Nanobody substitutions against a YopX protein domain-containing protein

The target, a YopX protein domain-containing protein: MKQIRLGDFIEVTERLDQESFFGQLIDIAPCIWARGDFLRLVDDAGNEVQVNTVNIDMINGTVVGEIIRNAHGFMYCEEKI

The starting nanobody, numbered sequentially rather than by an antibody scheme: QVQLVETGGGLVQPGGSLKLSCAASGSSGIFSAMGWYRQAPGKQRELVATMWKNGVTISEDSVKGRFTISRDNAKNTVYLQMNSLKPEDTAVYYCNAWDRESGTDGYWGQGTQVTVSS

Predicted complex (target, then binder):
């Protein structure tokens, strides 16, 4: 598992359209109505964006198997085949 | 090769002020983001404040109203004006600069010690 902390810069690739962006992680919160957590980031144009972890395909070029929110931000690991 | 050098740390009494500076060398452009992080003994490094090149700022709730981040892009320098300092602000303060070319880690300075104690 790899730890990402608030203030870290990450590259996120979304599942639906395979589009990627860089963002600074500024918050993470549970989604109380559905699965996953909401990441709140600032992208490299300085705009705030929000993404649900269930919609994330890759983080920093790694295909994500699991994302776990914790007190410092979140941890993730590579998807097992 | 990018290098970041922090200055302005020191020992200060509670309620006092310090201004941190971080000068970047070896870059041909303006970084997308520059900011300050801090790490107290036995704790993890935490974000203090970031200023993006479009002027957007982000800061930790505990420092809002007390700390002000600013940039001088012509000098490739970021500042942190720290007012109303408290003992819990005691930490090593690190400068970070990030752009697309730096990768996910960005560039880090060596840190400067800030100690708030009577």
């Amino acid at each position: 598992m790899k730890q990402i902390r608030l203030g870290d810069f990450i590259e996120v690739t979304e599942r639906l359209d395979q589009e990627s962006f860089f963002g600074q992680l500024i918050d993470i919160a549970p989604c109380i109505w559905a699965r996953g957590d909401f990441l709140r980031l600032v992208d490299d144009a300085g705009n705030e964006v929000q993404v649900n972890t269930v919609n994330i395909d890759m983080i920093n070029g790694t295909v994500v198997g699991e994302i776990i929110r914790n007190a410092h931000g979140f941890m993730y690991c590579e998807e097992k085949i | 090769q990018v290098q970041l050098v922090e200055t302005g740390g020191g020992l200060v009494q509670p309620g006092g002020s310090l201004k941190l500076s971080c000068a970047a060398s070896g870059s041909s452009g303006i970084f997308s983001a520059m900011g300050w992080y801090r790490q107290a003994p036995g704790k993890q490094r935490e974000l203090v404040a970031t200023m993006w090149k479009n002027g957007v700022t982000i800061s930790e709730d505990s420092v809002k109203g007390r700390f002000t981040i600013s940039r001088d892009n012509a000098k490739n320098t970021v500042y942190l004006q720290m007012n109303s300092l408290k003992p819990e602000d005691t930490a090593v303060y690190y400068c970070n600069a990030w752009d697309r070319e730096s990768g996910t880690d960005g560039y880090w300075g060596q840190g400067t010690q800030v100690t708030v104690s009577s």

Every structure and binding effect described here is a prediction, not a measurement.

What happens when the nanobody takes Thr50Gly in CDR2 with Trp98Ile and Arg100Gln in CDR3? The design underperforms badly in silico and cannot be placed reliably. In the parent sequence, Thr50 hydrogen-bonds to target Gln24, Trp98 lies against target Phe9, Phe22 and Asp44, and Arg100 touches Phe22 and forms a salt bridge with Asp44. No single substitution can be blamed.

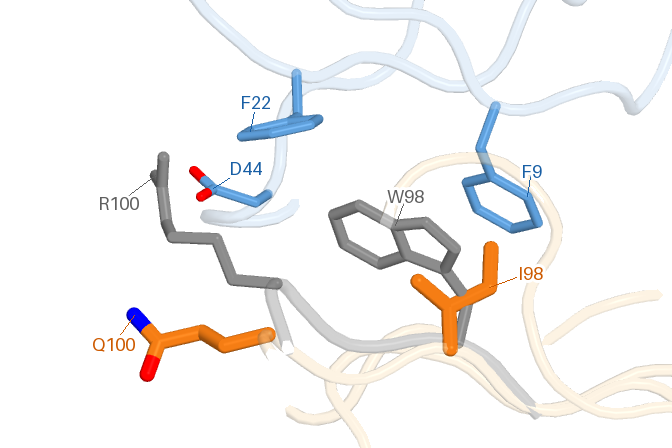
Trp98Ile and Arg100Gln overlaid on the parent pose near target Phe9, Phe22 and Asp44, with old side chains gray, new ones orange and target residues blue. Here and below, any dashes link polar atoms that lie close in one sampled model; the description keeps to bonds found in a majority of the models.

How does Ala33Arg in CDR1 fare alongside Trp98Ala and Arg100Leu? The calculation strongly disfavors the combination and finds no dependable pose. Ala33 normally rests against target Phe9, where arginine may be too bulky, and alanine at 98 gives up a broad aromatic surface. Either could contribute.

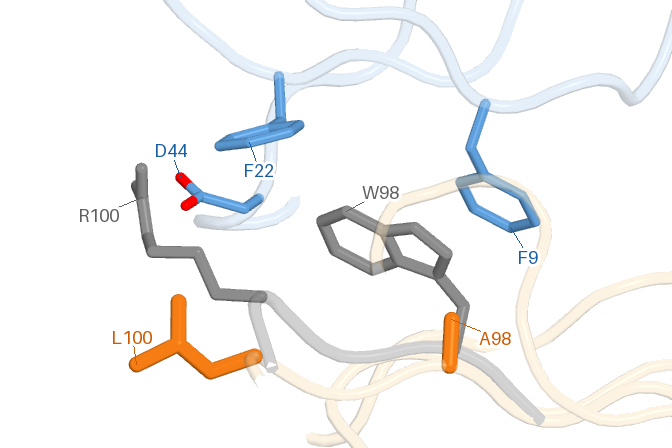
Arg100Leu and Trp98Ala overlaid on the parent pose near target Phe9, Phe22 and Asp44.

What does Trp52Pro do in CDR2? Predicted stability is about the same, so the parent sequence stays. Trp52 contacts target Phe9, Val42, Asp43, Asp44 and Gly46 and hydrogen-bonds to Gln24, while proline keeps only Val42. The nanobody shifts, and its Tyr37 loses target Gly7 and Gln24. Possibly in compensation, its Ser32 and Lys53 engage the target's Asp44–Ala45 loop.

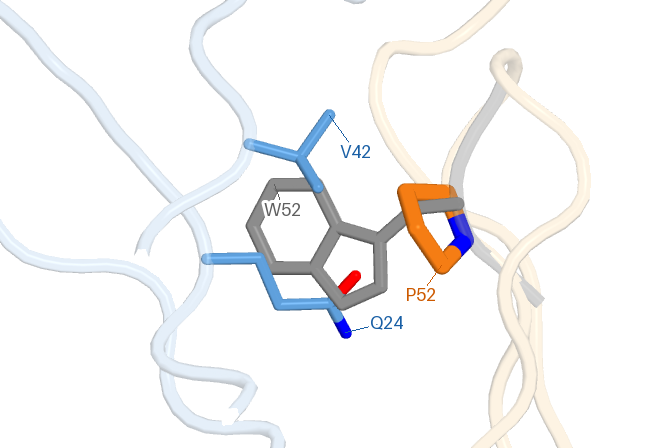
Trp52Pro near target Gln24 and Val42, with the old binder overlaid on the new pose.

What about Arg100Thr alone? The calculation shows no real preference, and the parent sequence is retained. Threonine still touches target Phe22 but loses the salt bridge to Asp44, suggesting that this charge pair adds little.

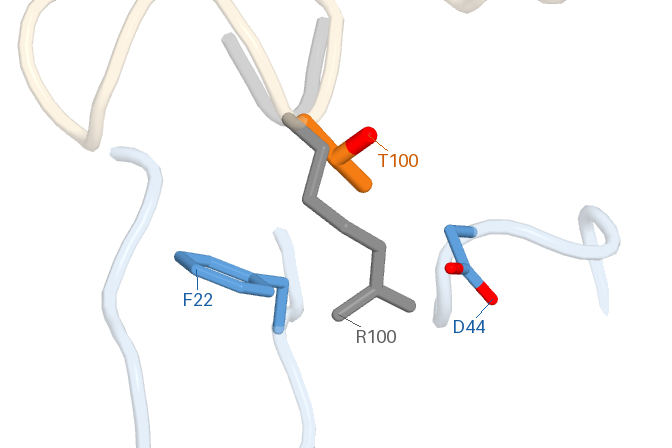
Arg100Thr near target Phe22 and Asp44.

How does the complex respond to Asn96Gln in CDR3? The design performs like its parent in silico and is not kept. Asparagine only grazes target Phe9, whereas the longer glutamine settles against it, as does nanobody Thr104. Added contact does not guarantee a predicted gain.

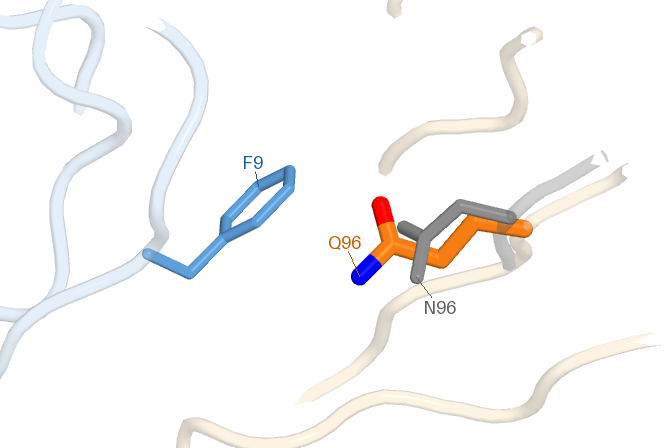
Asn96Gln near target Phe9.

And Trp52Thr? This substitution is predicted to destabilize the complex, leaving its geometry uncertain. Threonine is probably too small to cover target Phe9 and Val42 as tryptophan does. Size cannot be the whole explanation, since proline is tolerated with a shifted pose.

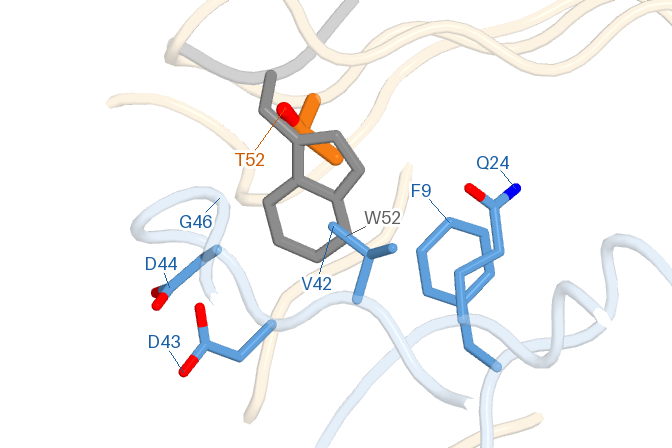
Trp52Thr near target Phe9, Gln24, Val42, Asp43, Asp44 and Gly46.

What follows from Ile58Lys in CDR2? It underperforms in silico, with no trustworthy placement. Ile58 lies against target Ile26 and Val42, a hydrophobic patch that probably accommodates a charged side chain poorly.

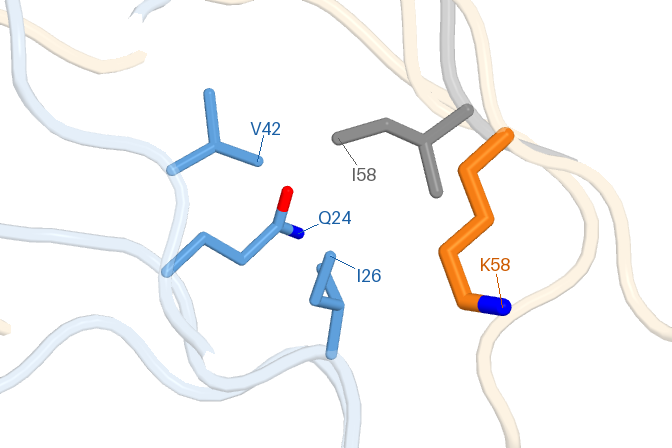
Ile58Lys near target Gln24, Ile26 and Val42.

What is the effect of Thr50Arg? It is predicted to destabilize the complex severely, and no convincing pose emerges. Threonine both nestles against target Gln24 and hydrogen-bonds to it. Arginine can donate hydrogen bonds too, but is probably too long for this space.

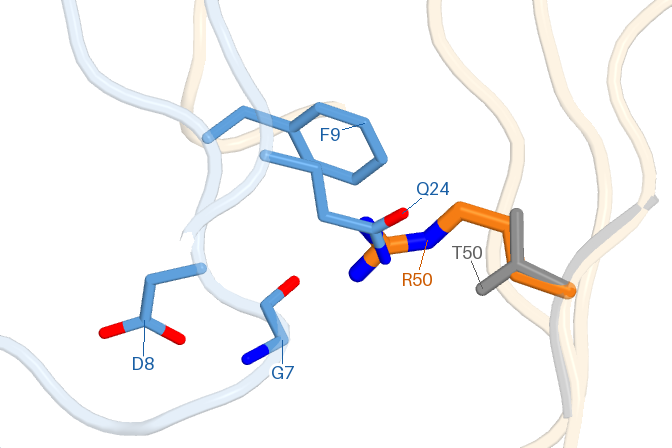
Thr50Arg overlaid on the parent pose near target Gly7, Asp8, Phe9 and Gln24.

How do Asn54Ser in CDR2 and Arg100Gly and Thr104Lys in CDR3 work together? The calculation is roughly indifferent, so none is kept. The hydrogen bond from position 54 moves from the backbone of target Ala45 to that of Asp44. Position 100 lets go of target Phe22 and Asp44, and position 104 of Asn60. As the pose shifts, nanobody Trp52 trades target Gln24, Val42 and Gly46 for Phe22, and nanobody Val56 meets Asp44 and Ala45, perhaps offsetting the losses.

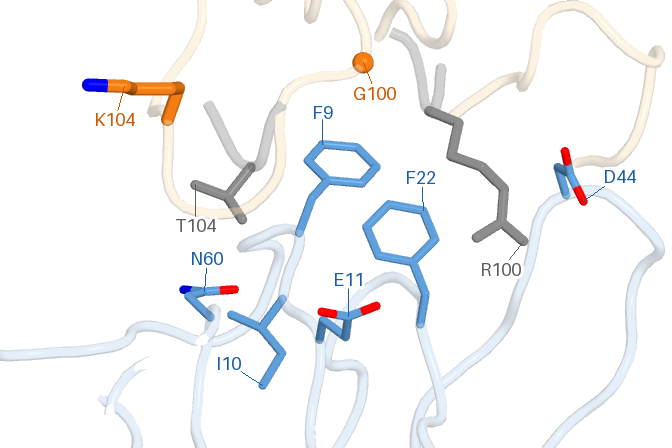
Thr104Lys and Arg100Gly near target Phe9, Ile10, Glu11, Phe22, Asp44 and Asn60.

Where does Trp52Phe lead? It is predicted to stabilize the complex and becomes the parent sequence. Phenylalanine keeps target Phe9, Val42 and Gly46 while giving up Asp43, Asp44 and the hydrogen bond to Gln24. Nanobody Ser32 now reaches target Asp44, and Thr104 reaches Phe9. The smaller ring may preserve the useful hydrophobic contact while letting neighboring loops settle closer.

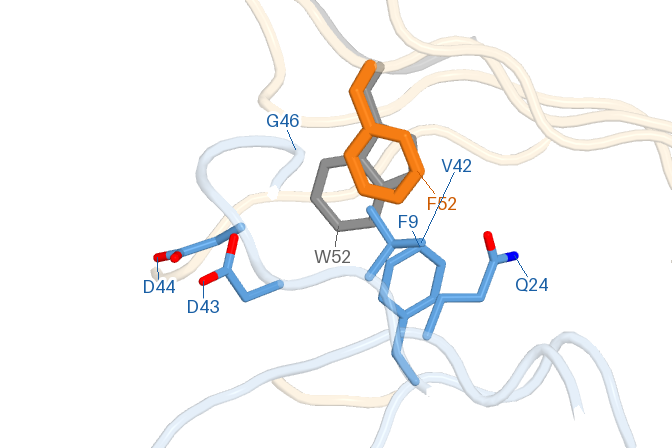
Trp52Phe near target Phe9, Gln24, Val42, Asp43, Asp44 and Gly46.

What does Ile58Val do to this new parent? The design outperforms it in silico and replaces it. Valine stays against target Ile26 but no longer reaches Val42. That lost contact does not explain the gain, though a shorter, still hydrophobic side chain may fit more easily.

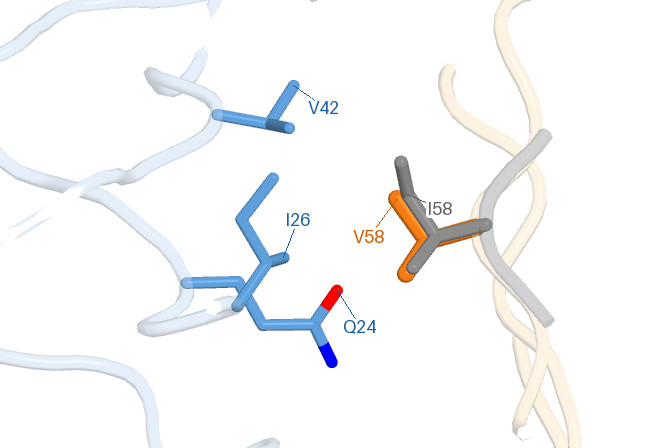
Ile58Val near target Gln24, Ile26 and Val42.

How does Ala33Lys fare? The calculation heavily disfavors it and cannot settle on a binding mode. Alanine's methyl group sits against target Phe9, apparently leaving little room for a long, charged side chain. The earlier design containing Arg33 fits this reading.

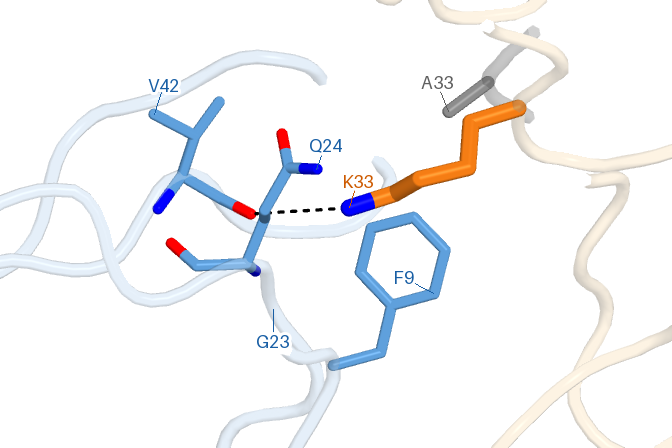
Ala33Lys near target Phe9, Gly23, Gln24 and Val42.

What comes of Thr104Ser? It is predicted to destabilize the complex. In the current parent sequence, Thr104 contacts target Phe9, Ile10 and Phe22, whereas serine only brushes Phe9 and Asn60. Threonine's extra methyl group probably helps it sit on this nonpolar surface.

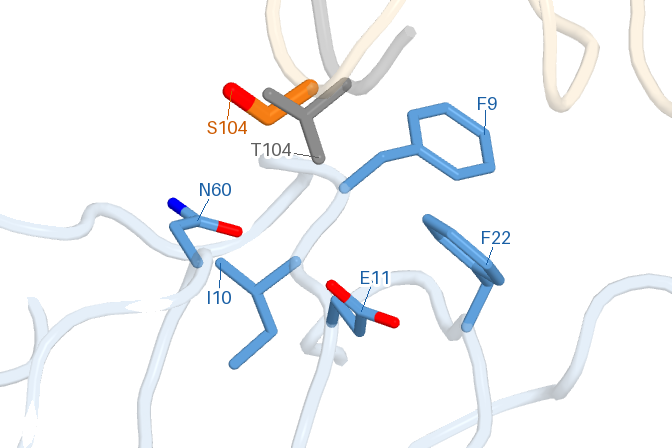
Thr104Ser near target Phe9, Ile10, Glu11, Phe22 and Asn60.

What if Val56Phe and Val58Ile in CDR2 accompany Arg100Asn? The design falls far short of its parent in silico, with no reliable pose. Val56 lightly touches target Val42 and Gly46, Val58 meets Ile26, and Arg100 engages Phe22 and Asp44. Restoring Ile58 reverses a favored step, and a ring at 56 may crowd the site, but these effects cannot be separated.

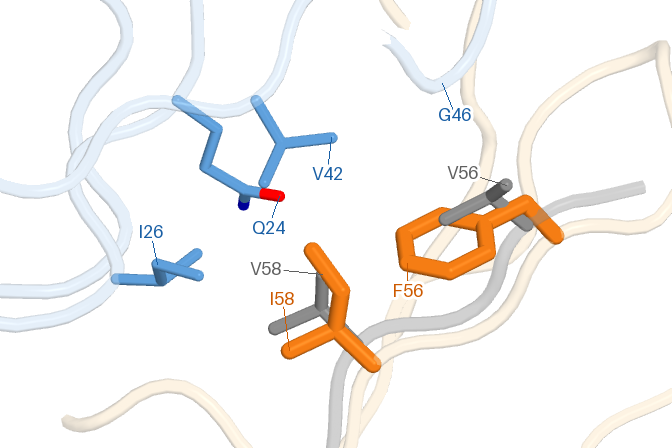
Val58Ile and Val56Phe near target Gln24, Ile26, Val42 and Gly46.

How does the nanobody take Ala33Ser, Asn54Leu and Trp98His together? They are predicted to destabilize the complex greatly. Ser33 still meets target Phe9, and His98 keeps Phe9 and Phe22 but loses Asp44. Leu54 has no side-chain donor to replace asparagine's hydrogen bond to the target Ala45 backbone, and both it and nanobody Phe52 lose target Gly46. The cost may be shared among these changes.

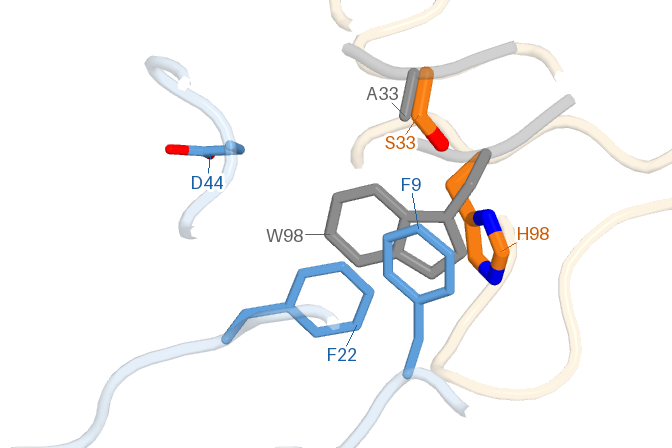
Trp98His and Ala33Ser near target Phe9, Phe22 and Asp44.

What results from Gly29Phe in CDR1, Val56Lys in CDR2 and Gly103Gln in CDR3? The calculation favors the design, and all three enter the parent sequence. Where valine only skimmed target Val42 and Gly46, Lys56 lies along them and forms a salt bridge with Glu48. Nanobody Tyr37 also gains contact with target Gly7. Positions 29 and 103 make no lasting target contact before or after. Lysine offers a plausible explanation, but it is never tested alone.

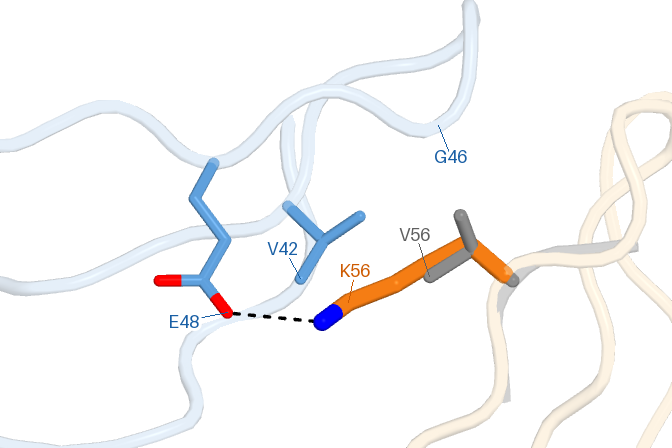
Val56Lys near target Val42, Gly46 and Glu48.

What does Thr50Ile bring? The design underperforms by a wide margin in silico, and its pose is unresolved. Isoleucine is branched like threonine, but it is larger and lacks the hydroxyl that bonds to target Gln24. Together with the arginine result, this suggests a need for a small polar residue.

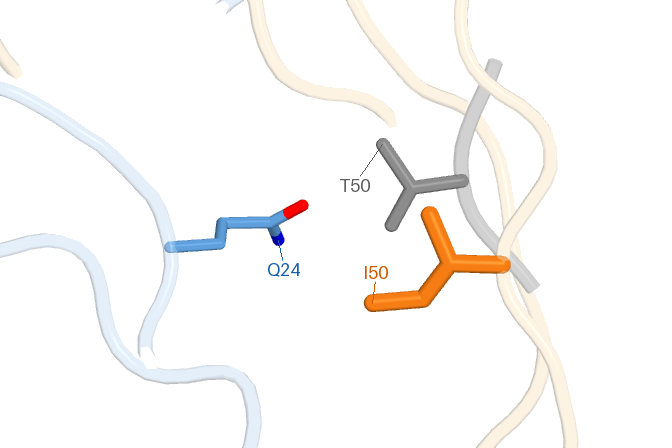
Thr50Ile near target Gln24.

How does Ser32Ala in CDR1 compare? Predicted stability is essentially unchanged, and the parent sequence stands. Both side chains rest against target Asp44, so serine's hydroxyl seems dispensable.

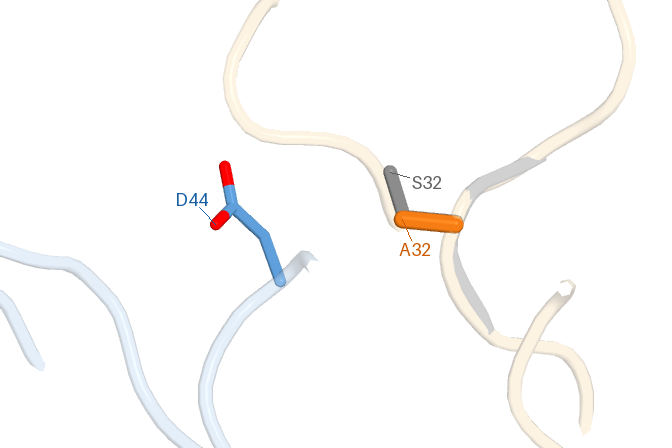
Ser32Ala near target Asp44.

The best design carries Gly29Phe, Trp52Phe, Val56Lys, Ile58Val and Gly103Gln. It far outperforms the starting nanobody in silico, although confidence in its modelled interface is only moderate.

Its sequence: QVQLVETGGGLVQPGGSLKLSCAASGSSFIFSAMGWYRQAPGKQRELVATMFKNGKTVSEDSVKGRFTISRDNAKNTVYLQMNSLKPEDTAVYYCNAWDRESQTDGYWGQGTQVTVSS

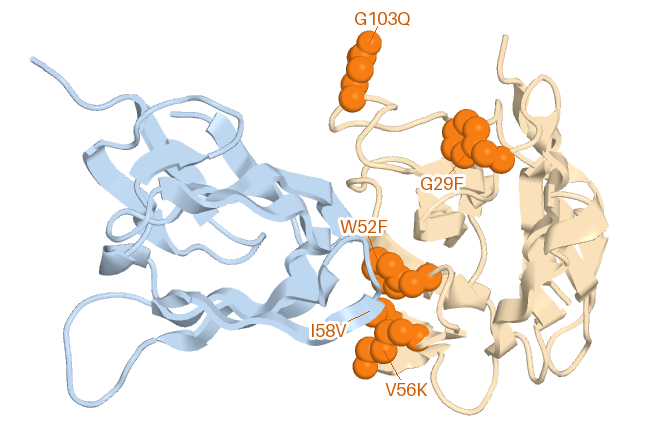
The whole final complex, with the target pale blue, the binder pale orange and side chains that differ from the start as orange spheres.

The predictions favor a binder that covers the target's hydrophobic strand residues with closely fitted side chains. Nanobody Phe52 spans target Phe9 and Val42, a small Ala33 meets Phe9, and Val58 meets Ile26. Thr104 is preferred to serine, though its contacts vary and are not evident in the final model. Trp98 covers target Phe9 and Phe22, and every design replacing it fares much worse, but always with other substitutions present.

Among polar contacts, the predictions favor keeping nanobody Thr50 against target Gln24, which framework Tyr37 also hydrogen-bonds. Framework Leu47 and Gln44 rest on target Gly7 and Arg5. Nanobody Asn54 at the target Ala45 backbone and Lys56 at target Glu48 belong to the best design, though neither is tested in isolation. The salt bridge from nanobody Arg100 appears optional. The calculations argue against long charged residues at nanobody positions 33, 50 and 58, isoleucine at 50, and threonine at 52.